# Designing a minibinder against protein NATD1-like

The target is protein NATD1-like from Thoracicalcarea.

Target sequence: MLTRAAARAGRGQIQQSLMSSAASDLSERQQLTVKHDLDSCELLIEMPGSDAKAYLQYDHGPDGVVDLQHTVVPESFRGKGVAKILAKAAFDYVVEQDLKMKLSCWYLQKYIKDNPSSEHVARVVE

Starting minibinder: DPEFSENDENLAEDAFEDWLEDNPDLRERFLAARTREDLEAIARDFLKYTGGHPPAVEFMDRLLNQ

Every structure and outcome below was computed by a structure prediction model, and no binding was measured.

Trial 1. E17L+E28R left predicted binding essentially unchanged, and the starting design remained the parent sequence. Binder E17, in helix 1, had packed against target I14 and L18, whereas leucine reached only L18. Position 28, in helix 2, made no lasting target contact with either charge. Neither acidic group appeared essential.

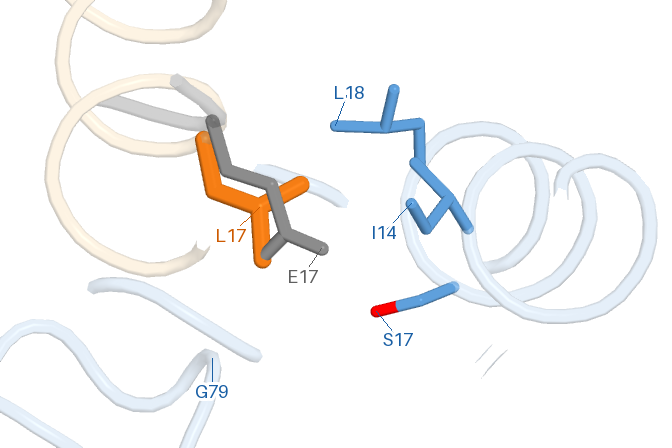
E17L beside target I14, S17, L18 and G79, with the old side chain gray, the new one orange and target residues blue. Dashes in these pictures mark polar contacts in a single prediction; the discussion ignores those that don't recur across predictions.

Trial 2. E9N+E17P+L31I was predicted to destabilize the complex. The variant could not be placed reliably, so its new contacts were unknown. Binder E9 had formed a salt bridge with target R8, which neutral asparagine cannot do, and L31 had rested against target Q15. Proline lacks a backbone NH and may have disrupted helix 1 at position 17, where leucine had been tolerated.

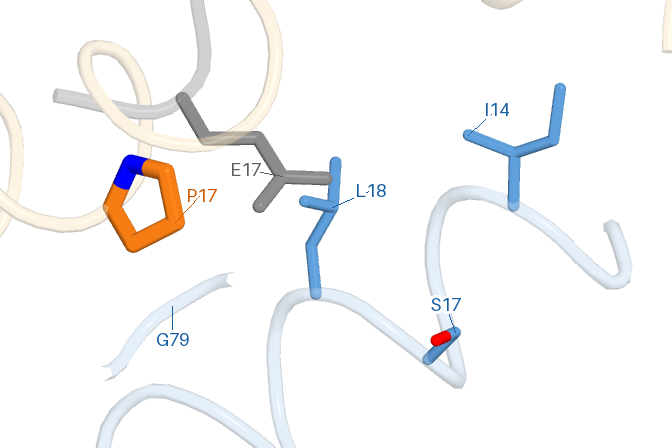
E17P beside target I14, S17, L18 and G79.

Trial 3. With D8L+D14Y+F30H, predicted binding was weaker and the binder's position uncertain. In the parent sequence, D8 only grazed target W106, D14 hydrogen-bonded to the backbone of target G79, and F30 in helix 2 lay against target I14, Q15 and L18. Tyrosine may have been too bulky beside that backbone, or histidine too polar for the largely hydrophobic patch.

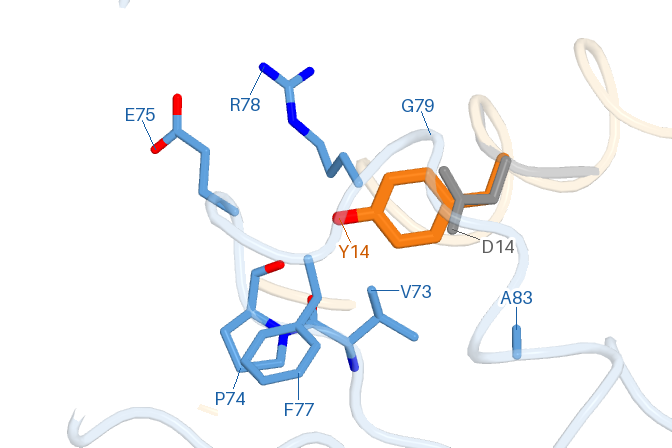
D14Y, laid onto the earlier pose, near target V73, E75, R78, G79 and A83.

Trial 4. N7I+P55V scored below the parent sequence, with no dependable binding mode. Binder N7 had hydrogen-bonded to the backbone of target T71 and V73, which an isoleucine side chain cannot do. P55, in helix 4, had packed against target W106. Either mutation could have been responsible.

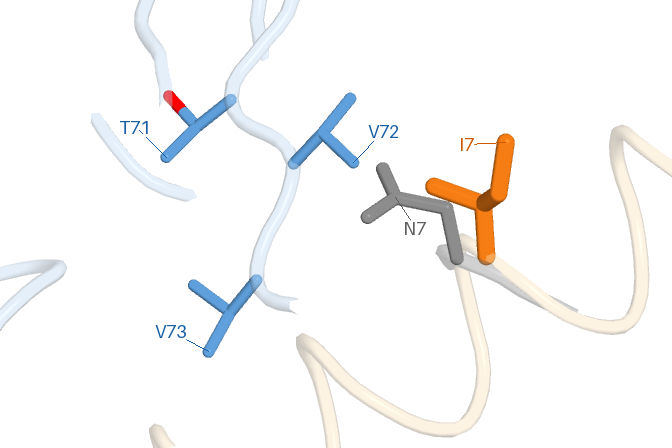
N7I beside target T71, V72 and V73.

Trial 5. T50N+H53Y was predicted to bind far more tightly and became the parent sequence. Binder T50, in helix 3, had made no persistent contact, but asparagine hydrogen-bonded to target K110. In the following loop, tyrosine kept histidine's contact with target W106 and also reached K110. A larger ring can cover both a tryptophan and a lysine's hydrocarbon stem, which may have helped, although neither mutation was tested alone. The gain came despite binder Y49 losing its contacts with target K110, and binder E9 its salt bridge to target R8.

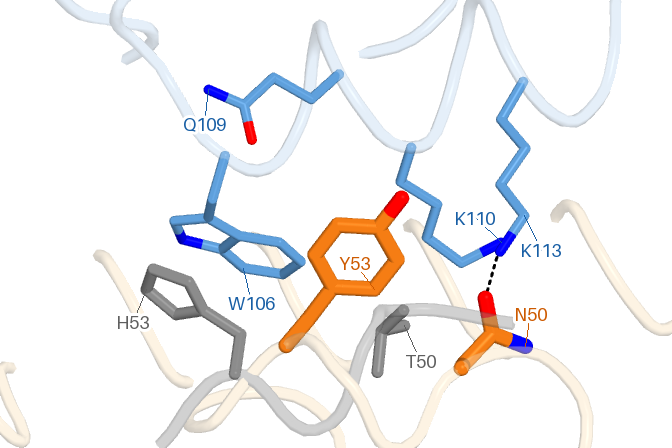
H53Y and T50N beside target W106, Q109, K110 and K113.

Trial 6. Predicted binding was greatly reduced by D8F+L31Q, and no reliable pose emerged. In the new parent sequence, D8 hydrogen-bonded to target W106, while L31 packed against target Q15 and L18. Phenylalanine cannot make that bond, and glutamine is a polar partner for a leucine, so both mutations plausibly cost something.

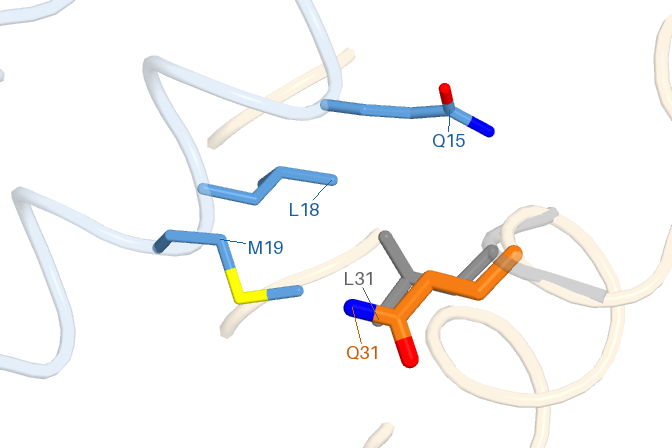
L31Q, laid onto the earlier pose, near target Q15, L18 and M19.

Trial 7. D18K+L20E+F30K was predicted to destabilize the complex severely, leaving the binding mode unresolved. Binder D18 had formed a salt bridge with target K84 and a hydrogen bond with target Y107, so lysine there would face a like charge. F30K likewise put a positive charge where the ring had packed against target R11, I14, Q15 and L18. Binder L20 had only brushed target L18, making its mutation a less likely cause.

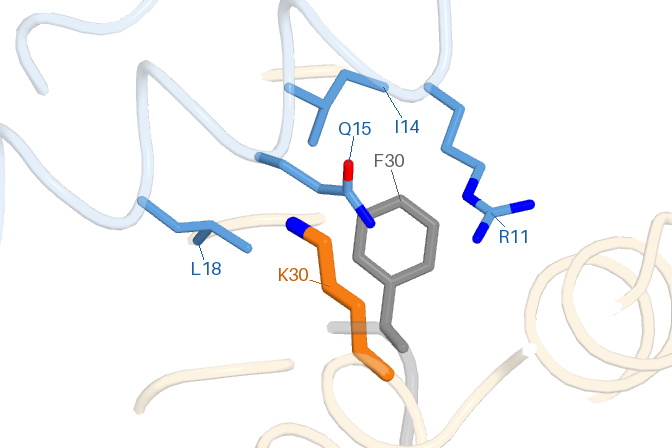
F30K, laid onto the earlier pose, near target R11, I14, Q15 and L18.

Trial 8. The D8S+F46Y+F59R variant scored far below the parent sequence and could not be positioned with confidence. Serine may have been too short to preserve the bond from binder D8 to target W106, and arginine replaced a helix 4 ring that had packed against hydrophobic target I14. Binder F46 had no regular target contact, so any effect there was probably indirect.

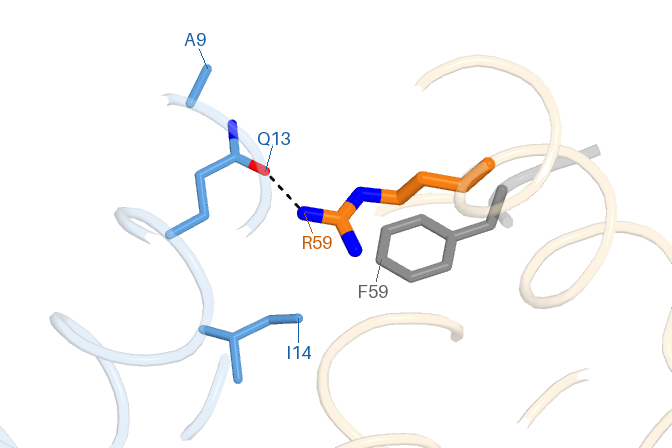
F59R beside target A9, Q13 and I14.

Trial 9. N7D+E17L made little difference to predicted binding and was not carried forward. The binder shifted: D7 still touched target V72 but lost the backbone hydrogen bonds of N7, and L17 exchanged target I14 for L18, R78 and G79. Binder D18 lost its bonds to target K84 and Y107, while binder D22 picked up a salt bridge to K84. This rearrangement may have offset the losses.

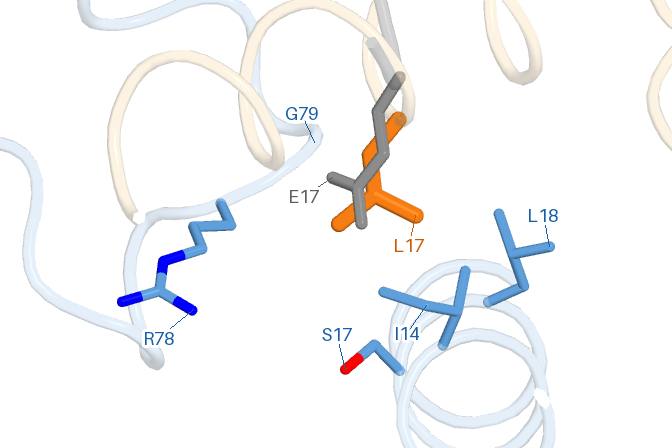
E17L beside target I14, S17, L18, R78 and G79.

Trial 10. A12D+L39V was predicted to bind much more weakly, and its placement was unreliable. Binder A12 had sat against target W106, where a charged aspartate could be costly to bury. In helix 3, L39 had packed against target R11, which the shorter valine may not have reached.

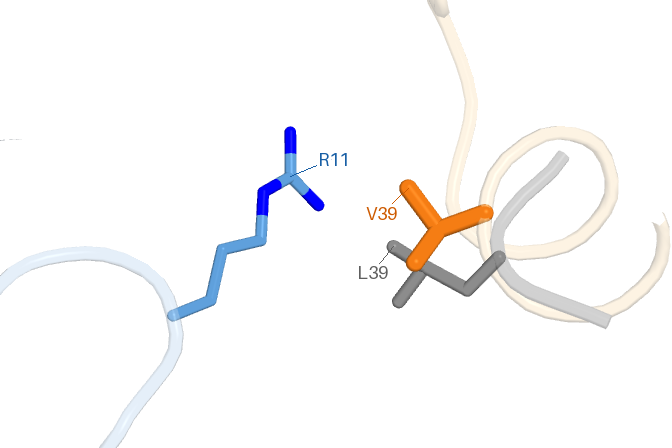
L39V, laid onto the earlier pose, near target R11.

Trial 11. For A15I+E21K+L31I, predicted binding was much weaker. Binder I15 kept alanine's contacts with target Y107 and K110, but binder D8 and L11 lost target W106, and L11 also lost Y107, suggesting that the extra bulk displaced helix 1. E21K gave up a salt bridge to target K84 for one to target D25 and a hydrogen bond to the G79 backbone, while approaching the like-charged target R29. Binder I31 touched target L18 and M19 instead of Q15 and L18. The blame could not be assigned to one mutation.

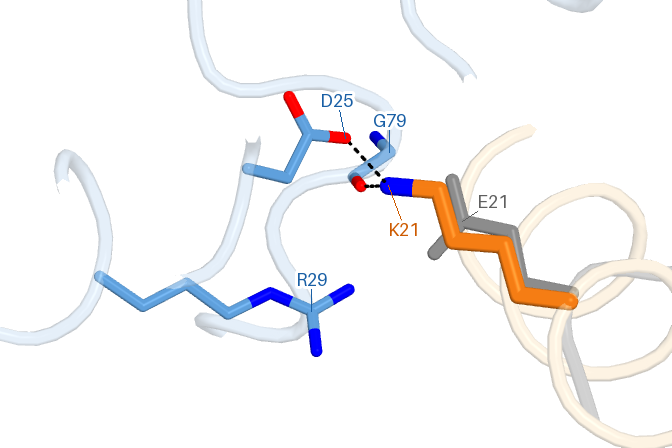
E21K near target D25, R29 and G79, with the old binder laid onto the new pose.

Trial 12. E6D+N10V+F30L reduced predicted binding. The pose moved, and binder D6 no longer sat near the like-charged target E75. However, V10 lost asparagine's hydrogen bond to the backbone of target V73 and its contact with target R78. L30 retained target I14, L18 and the backbone bond to Q15, but no longer packed against R11 or Q15. These losses probably outweighed any relief of repulsion.

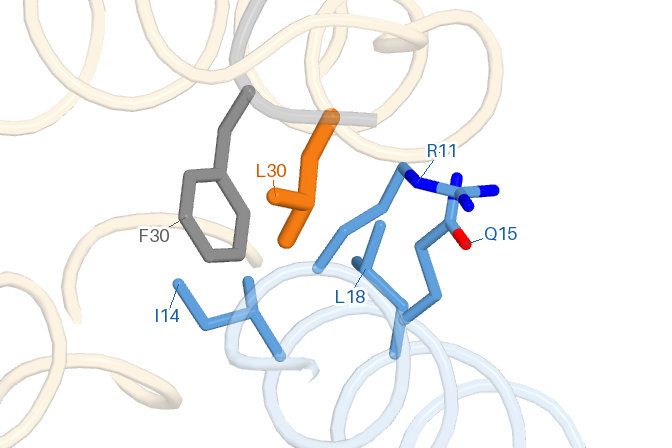
F30L beside target R11, I14, Q15 and L18.

Trial 13. E6P+D14E was predicted to stabilize the complex, and both mutations entered the parent sequence. Proline removed the negative charge near target E75 and made no lasting contact itself. Binder D14 had by now been bonded to the backbone of target A83; the longer glutamate hydrogen-bonded to the backbones of V82, A83 and K84 and packed against G81 and A83. These residues lie at the start of a target helix, where exposed NH groups suit a carboxylate. That fit is a likely source of the gain, though P6 may have contributed.

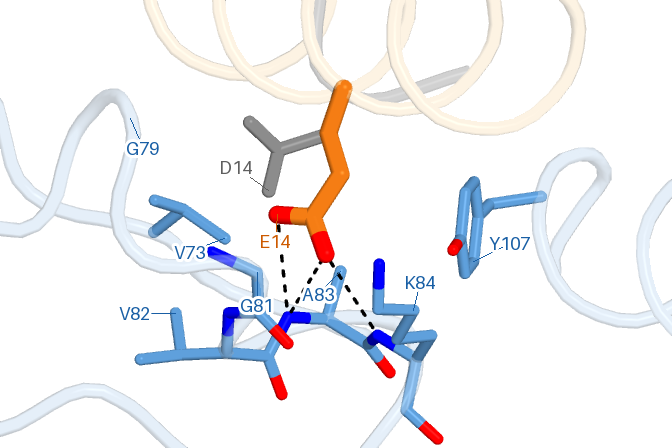
D14E beside target G79, G81, V82, A83, K84 and Y107.

Trial 14. Predicted binding improved with L26Y+L31I+Y49D, which became the parent sequence. Binder position 26 still had no consistent target contact, I31 kept target L18 and M19 but lost Q15, and D49 retained tyrosine's backbone bond to target K113. Elsewhere, binder A15 gained contact with target W106, and binder A33 a backbone bond to target Q15. Aspartate may suit the nearby target lysines, but the contacts did not clearly explain the improvement. Its presence here suggested that L31I was not the main problem in trials 2 and 11.

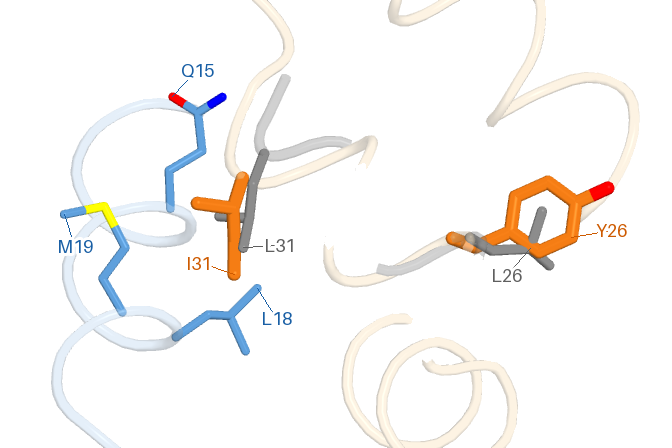
L31I and L26Y, shown with target Q15, L18 and M19.

Trial 15. I31L+F59Y+Q66W left predicted binding about the same, so the parent sequence was retained. Binder L31 regained target Q15 at the expense of M19, and Y59 packed against target I14 as phenylalanine had. W66 only skimmed target A6 and A7, losing glutamine's contact with G10 and its bond to the R11 backbone. Binder F16 and L20 gained packing against target I14 and L18, respectively, perhaps balancing the loss of target Q15 by binder F30 and A33.

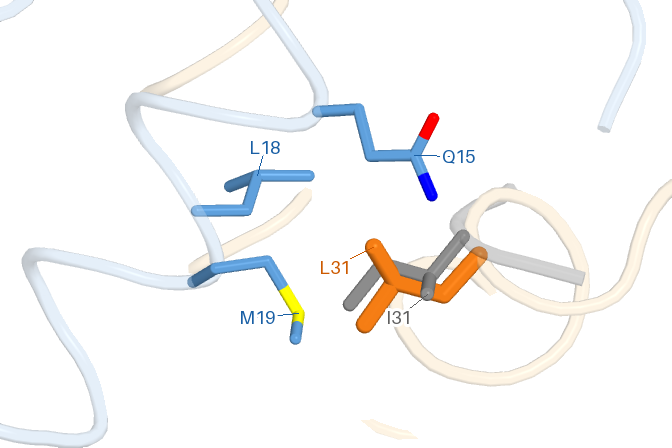
I31L beside target Q15, L18 and M19.

Trial 16. N7L+A15Y+A33Y was predicted to bind far more weakly, with no trustworthy pose. Leucine removed the polar side chain with which binder N7 had bonded to target T71 and V73. Binder A15 had nestled against target W106, Y107 and K110, where tyrosine, like isoleucine earlier, was probably too large. The loop residue A33 had bonded to target Q15 through its backbone, so the effect of its new ring was unclear.

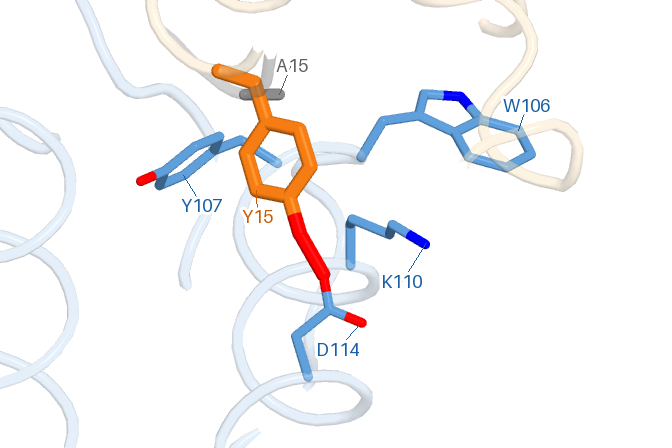
A15Y near target W106, Y107, K110 and D114.

The best design overall came from trial 14 and carried E6P+D14E+L26Y+L31I+Y49D+T50N+H53Y. It was predicted to bind far more tightly than the starting design, through a confidently modelled interface.

Final sequence: DPEFSPNDENLAEEAFEDWLEDNPDYRERFIAARTREDLEAIARDFLKDNGGYPPAVEFMDRLLNQ

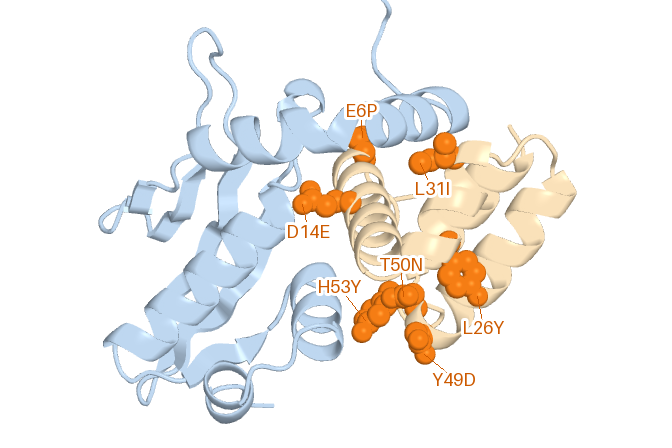
The final complex, with the target pale blue, the binder pale orange and side chains that differ from the start as orange spheres.

Because mutations were tested in groups, the preferences at single positions are inferences. Along binder helix 1, the predictions favor polar side chains at 7 and 10 for the target backbone at T71 and V73, and glutamate at 14 for the backbone of V82 to K84. Acidic binder residues at 13, 18 and 21 complement target R78, K84 and R29.

Around target W106, Y107 and K110, the predictions favor binder D8 and N50 for hydrogen bonding, L11, P55 and Y53 for packing, and small alanines at 12 and 15. The target helix spanning R11 to M19 is best served by hydrophobic binder residues: phenylalanine at 30, leucine or isoleucine at 31, leucine at 39 and an aromatic ring at 59.

The predictions argue against bulk at binder positions 14 and 15, proline in the middle of helix 1, aliphatic side chains at 7 and 10, charge at 12, 30 or 59, and lysine at 18 or 21, facing the target's own positive charges.